# Reading a nanobody interface, swap by swap

A phenylalanine stands out on the strands that form this binding site, in the company of valines, isoleucines, histidines and glutamines. The target is the T9SS C-terminal target domain-containing protein of Chryseotalea sanaruensis, possibly just one domain of it, and the binder is a 118-residue nanobody.

Target sequence: MTNARSLQITPDCDQFNVKVTVDQNNKVVLEVTGLKGKQLLHLVGNKGFAKQNISEEELNNLGKGSYVLIVIDQKGSENFCQKHVDFTIN

Starting nanobody: QVQLVEYGGGSVQAGGYLRLSCVASGSILLIYFMGWYRQAPGKERELVASIFDDDGTRYADSVKGRFTISRDNAKNTVYLQMNSLKPEDTAVYYCAALGLREENAIYWGQGTQVTVSS

Folding the sequences together gives this model.
């Protein structure tokens, strides 16, 4: 097996950036720059929650916990960039 | 299609160590997340450690400093080194993976028992 990252990562992933902020009302604000393909959002929580293709509406209905949002710029079936960002809902 | 098999579980005394492995097979080029979950009887399954496509790692607070996740892509294997084991670490440990092409699929292994006696 080849390293999946080395097969799927190109230099243009350097422009793909993600920031998440959570305001005092637990509104999750996602800022994505450098997106060139289809945006995919996947969420993993510390209490066993995992959901692929989570919507921004669903991000704003999360229970208390710590989460990692995985943001993918899918430019082709085997061509994608990935970033992951931690946040907490109190 | 991805298949995950866990190895390395067993019984140890408190203060001991174990190394779990999770061997992946199938369509593994598109996996972007792998993690170890555990579930003790009567408790919720919890994420213990995770590793991402960029080798970034995350740990539950209860295991930080004691557990280390790592991966060997040449062997399609993710490891969990568990040191300074405590009775509260007793659980079935499951490997999990998320793959890009199957939007609703979380791949789970069948689990391996870890028992830590005092």

All structures and binding outcomes here are computer predictions, not measurements. Numbering runs sequentially along each chain rather than following an antibody scheme. Swaps are always in the binder, and each design is made from the best design so far.

## Tyr32His/Phe33Tyr

In CDR1, Tyr32 rests against target Ile70, Ile72, Phe80 and Gln82, and Phe33 against target Val44 and Ile70. The swapped form is predicted to perform on a par with the starting design, which stays. His32 loses target Ile70 but hydrogen-bonds to Gln82, while Tyr33 keeps both contacts. Retaining two rings probably preserves the fit.

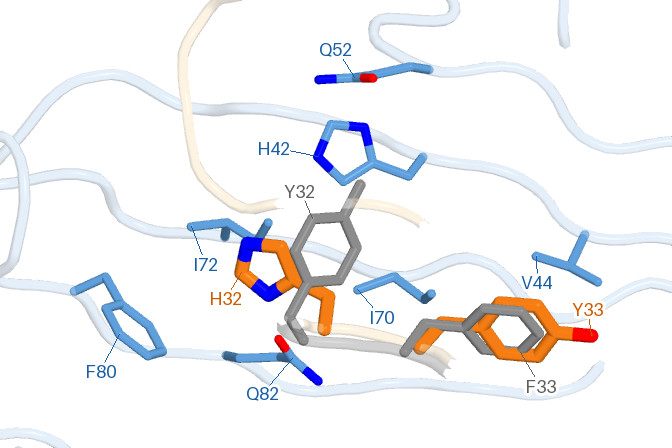
Tyr32His/Phe33Tyr near target Val44, Ile70, Ile72, Phe80 and Gln82, with old side chains gray, new ones orange and target residues blue. These views use one predicted model apiece and draw its polar contacts as dashes; the text follows the consensus of the predictions, so the two can differ.

## Leu29Asp/Asp53Glu

Leu29 in CDR1 has no steady contact, and Asp53 in CDR2 grazes target Gln82. With these swaps, the starting design is expected to be matched as a binder, so it remains. Asp29 stays unengaged, and the longer Glu53 hydrogen-bonds to target Gln82, apparently for little net gain.

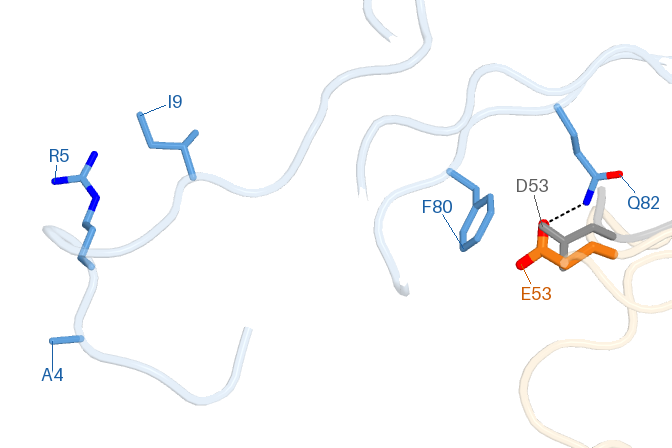
Asp53Glu near target Phe80 and Gln82.

## Tyr32Phe/Arg58Phe

Tyr32 covers the patch around target Phe80, while Arg58 in CDR2 meets target Val68 and forms a salt bridge with Asp86. Where both become phenylalanine, predicted affinity slips. No reliable pose emerges, so contacts cannot explain the loss.

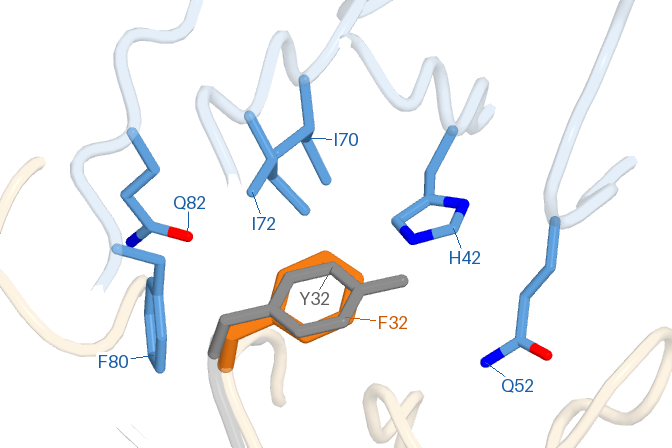
Tyr32Phe near target Ile70, Ile72, Phe80 and Gln82.

## Asp53Asn/Leu100Pro

Asp53 brushes target Gln82, and Leu100 in CDR3 leans on target Phe80. This pair is likely a large improvement, and it is carried forward. Both new residues touch the target only lightly, but Arg58 gains a hydrogen bond to the backbone of target His84, and Asn104 meets target Gln52. Proline may stiffen CDR3, or removing a charge may help CDR2 settle.

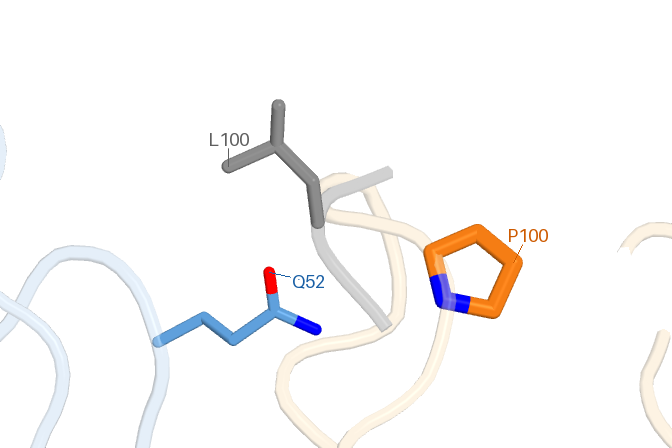
Leu100Pro near target Gln52, with the old binder laid onto the new pose.

## Arg58Lys/Leu98Thr

Arg58 now engages target Val68, His84 and Asp86, while Leu98 in CDR3 contacts target His42 and Gln52. The prediction for this pair reads affinity-reducing. Lys58 keeps only its partnership with target Asp86, and Thr98 skims target Val44 and Gln52. Thinner packing at either position could be responsible.

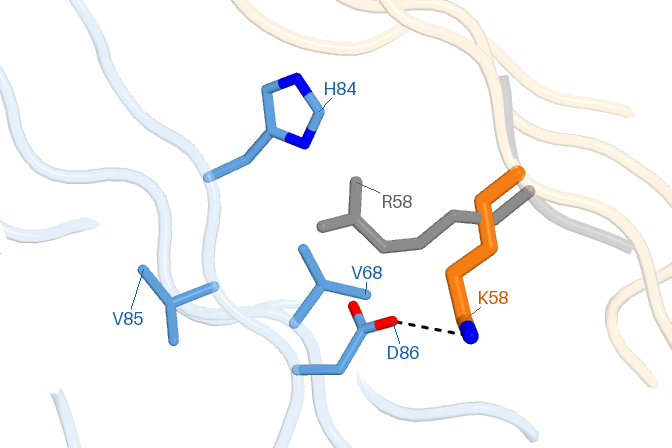
Arg58Lys near target Val68, His84 and Asp86.

## Asp54Ser/Arg58Lys

Asp54 in CDR2 and Arg58 both hydrogen-bond to target His84. Against the target, this form is predicted to perform worse than the best design so far. Those bonds vanish, although Lys58 retains the packing and salt bridge. A positive charge alone apparently cannot make up for the changes.

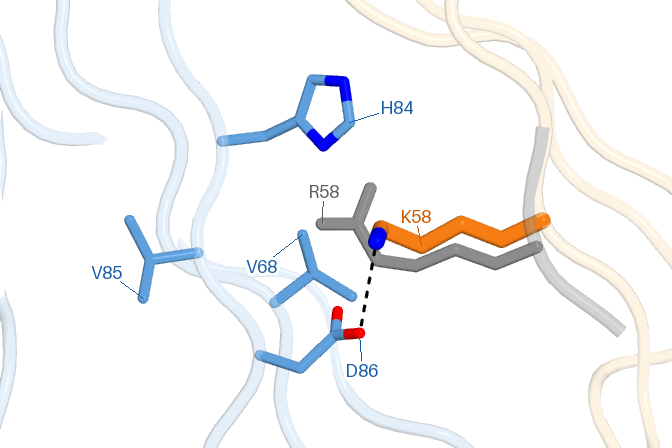
Arg58Lys near target Val68, His84, Val85 and Asp86.

## Tyr32Leu/Asn104Ser

Tyr32 lies against target His42, Ile72 and Phe80, and Asn104 in CDR3 against target Gln52. If these swaps go ahead, the best design so far is expected to remain the better binder. Leu32 trades target His42 for Gln82, and Ser104 hardly reaches target Gln52. A polar ring may suit position 32's mixed surroundings better, though the shorter serine could also matter.

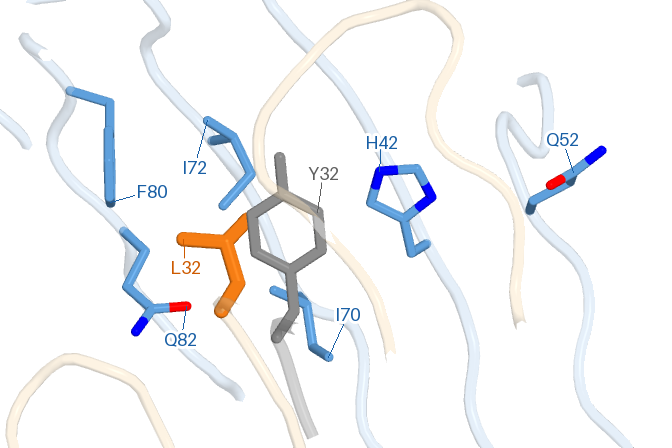
Tyr32Leu near target His42, Ile72, Phe80 and Gln82.

## Phe33Val/Arg101Gly

Phe33 sits on target Val44, and Arg101 in CDR3 grazes target Gln52 and Asn53. With both swaps, modelled affinity drops steeply. Val33 contacts target Ile70 instead, Gly101 only brushes target Gln52, and Arg58 loses much of its hold. Valine may be too small to replace the ring.

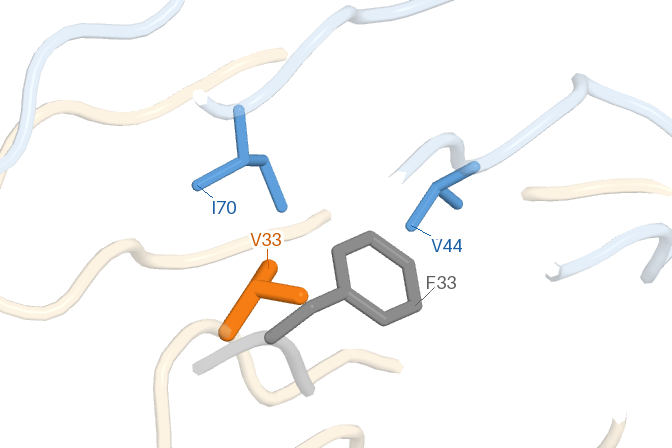
Phe33Val near target Val44 and Ile70.

## Phe33Arg/Phe52Trp

Phe33 covers target Val44, and Phe52 in CDR2 spans target Val68, Ile70 and His84. This pair is likely a major setback. No dependable pose is found, so any reason is conjecture: arginine brings charge to a nonpolar patch, and tryptophan may crowd it.

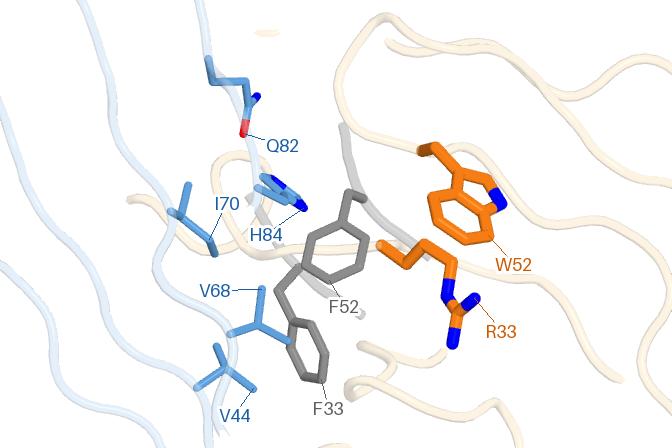
Phe33Arg/Phe52Trp near target Val44, Val68, Ile70 and His84.

## Ile31Phe/Ile106Leu

Ile31 in CDR1 has no lasting contact, and Ile106 in CDR3 touches target Ala50. The computed verdict is strongly affinity-enhancing, and both swaps are kept. Phe31 remains unengaged, while Leu106 covers target Gly48 as well as Ala50. Tyr32 gains target Gln52, and framework Tyr37 gains target Lys47. Leucine may fit better over these small residues, although Phe31 could help indirectly.

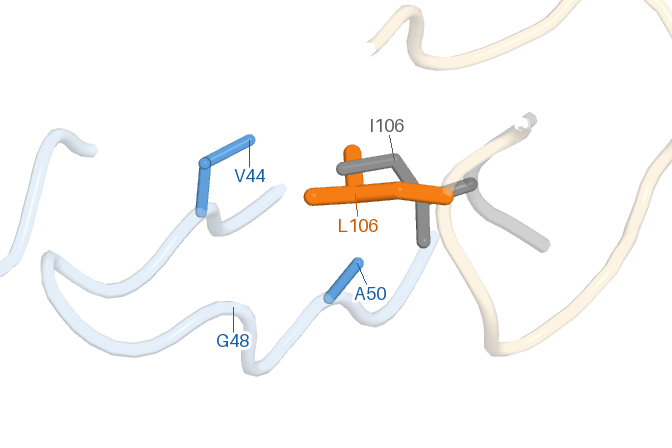
Ile106Leu near target Val44, Gly48 and Ala50.

## Asn53Asp/Leu98Ile

The binder's Asn53 skims target Gln82, and Leu98 rests on target Gln52. This form is predicted to perform far worse than the best design so far. The pose shifts: Ile98 meets target His42, Asp53 stays peripheral, and Tyr37 loses its hydrogen bond to the backbone of target Gly45. Isoleucine's branching near the backbone may fit poorly, or the restored charge may be costly.

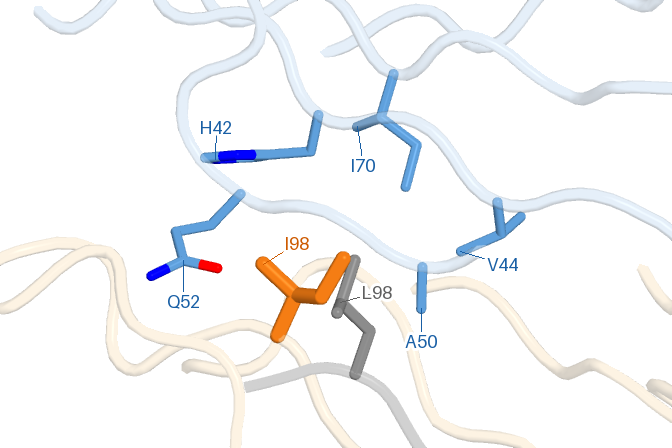
Leu98Ile near target His42, Val44 and Gln52.

## Glu102Asp/Leu106Asn

Glu102 in CDR3 hydrogen-bonds to target Asn53, and Leu106 covers target Gly48 and Ala50. If both are swapped, the best design so far is expected to stay ahead. Neither replacement holds a steady contact. Aspartate is probably too short, and asparagine too polar for its patch.

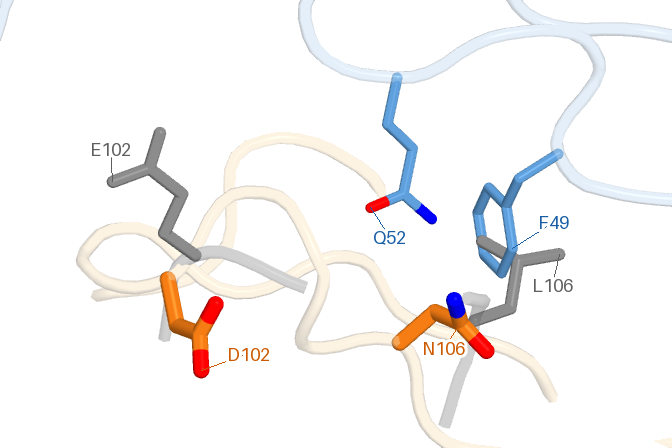
Glu102Asp/Leu106Asn near target Phe49 and Gln52, with the old binder laid onto the new pose.

## Arg58Leu/Arg101Gly

Arg58 contacts target Val68, hydrogen-bonds to His84 and pairs with Asp86. Arg101 has a backbone hydrogen bond with target Gln52. Where these swaps are made, predicted affinity climbs, and this becomes the best design so far.

Leu58 nestles against target Val68, His84 and Asp86 without a salt bridge, and Asp54 loses its bond to target His84. Gly101 lets go, but Gly99 gains a backbone hydrogen bond with target Gln52. Compact nonpolar packing may replace the polar bonds in a way lysine cannot, and glycine may relax CDR3. Its tolerance here also points to Phe33Val as the likelier cause of that earlier loss.

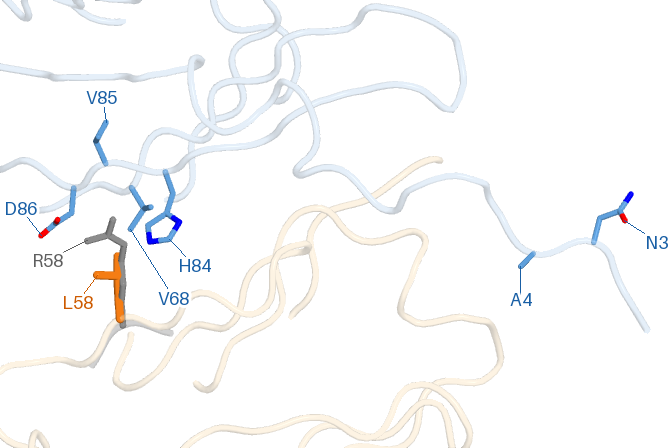
Arg58Leu near target Val68, His84 and Asp86.

## Phe33Leu/Leu106Gly

Phe33 contacts target Val44, and Leu106 target Gly48 and Ala50. This pair is likely a severe setback. The binder moves, with Leu33 on target Ile70 and Gly106 out of steady contact. Removing both a ring and a nonpolar side chain probably loosens two anchors.

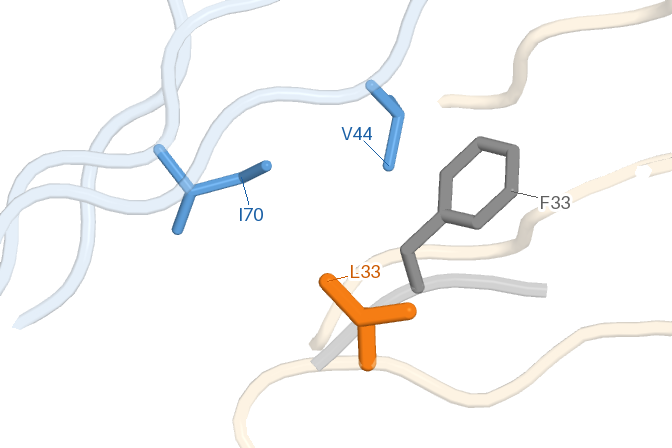
Phe33Leu near target Val44 and Ile70.

## Leu98Tyr/Glu103Asn

Leu98 touches target Val44 and Gln52, and Glu103 in CDR3 hydrogen-bonds to target Gln52, backbone to backbone. The prediction is strongly affinity-reducing. In a shifted pose, Tyr98 keeps only target Gln52 and Asn103 disengages. The bulky ring may push CDR3 off the strand.

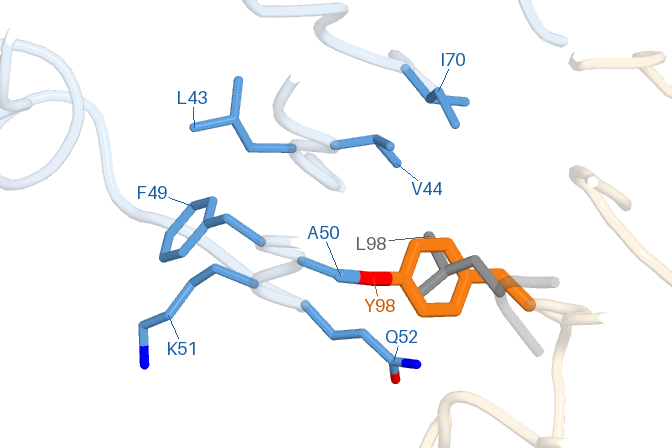
Leu98Tyr near target Val44, Ala50 and Gln52.

## Asn53His/Leu106Glu

The binder's Asn53 brushes target Phe80 and Gln82, while Leu106 lies over target Gly48 and Ala50. This form is predicted to bind worse than the best design so far. The pose changes, with His53 on target Phe80 and Glu106 meeting target Phe49 and Gln52. Gly99 and Glu102 lose their backbone bonds with target Gln52, probably outweighing the gains.

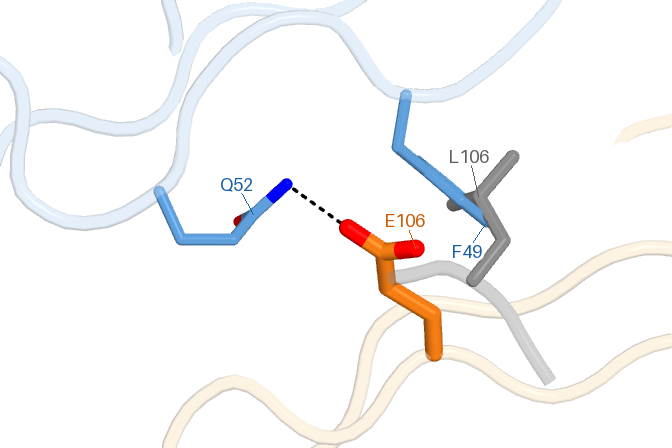
Leu106Glu near target Phe49 and Gln52, with the old binder laid onto the new pose.

## The overall best design

The best design carries Ile31Phe/Asp53Asn/Arg58Leu/Leu100Pro/Arg101Gly/Ile106Leu. It is predicted to bind far better than the start, with a confidently modelled interface.

Final nanobody: QVQLVEYGGGSVQAGGYLRLSCVASGSILLFYFMGWYRQAPGKERELVASIFNDDGTLYADSVKGRFTISRDNAKNTVYLQMNSLKPEDTAVYYCAALGPGEENALYWGQGTQVTVSS

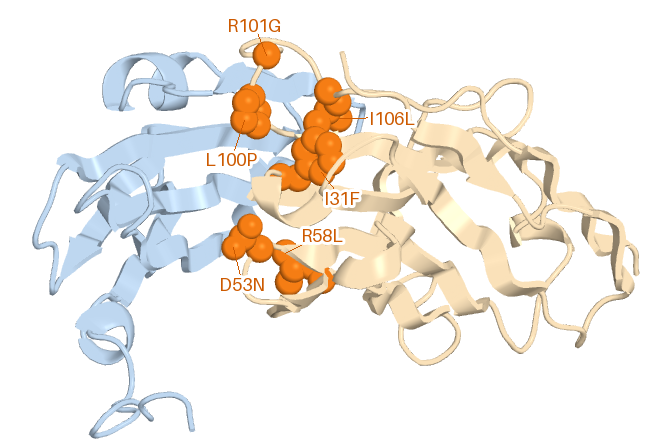
The final complex, with the target pale blue, the binder pale orange and side chains that differ from the start as orange spheres.

## What this target wants

Because swaps come in pairs, single-position preferences are inferences. The predictions favor rings at binder positions 32, 33 and 52: tyrosine by target His42, Gln52 and Ile72, phenylalanine on target Val44, and phenylalanine across target Val68, Ile70 and His84. Histidine at 32 with tyrosine at 33 is tolerated.

They favor leucine at 58 against target Val68, His84 and Asp86, at 98 by target Val44 and Gln52, and at 106 over target Gly48 and Ala50. The CDR3 backbone hydrogen-bonds with target Gln52, while framework Tyr37, Glu44, Arg45, Leu47 and Trp108, never varied, hold the target from Gly45 to Gly48.

The predictions disfavor designs that lose the ring at 33, put lysine at 58, replace Leu98, or put glycine or a polar residue at 106. Here, close nonpolar fit and backbone hydrogen bonds appear to matter more than keeping the salt bridge to target Asp86.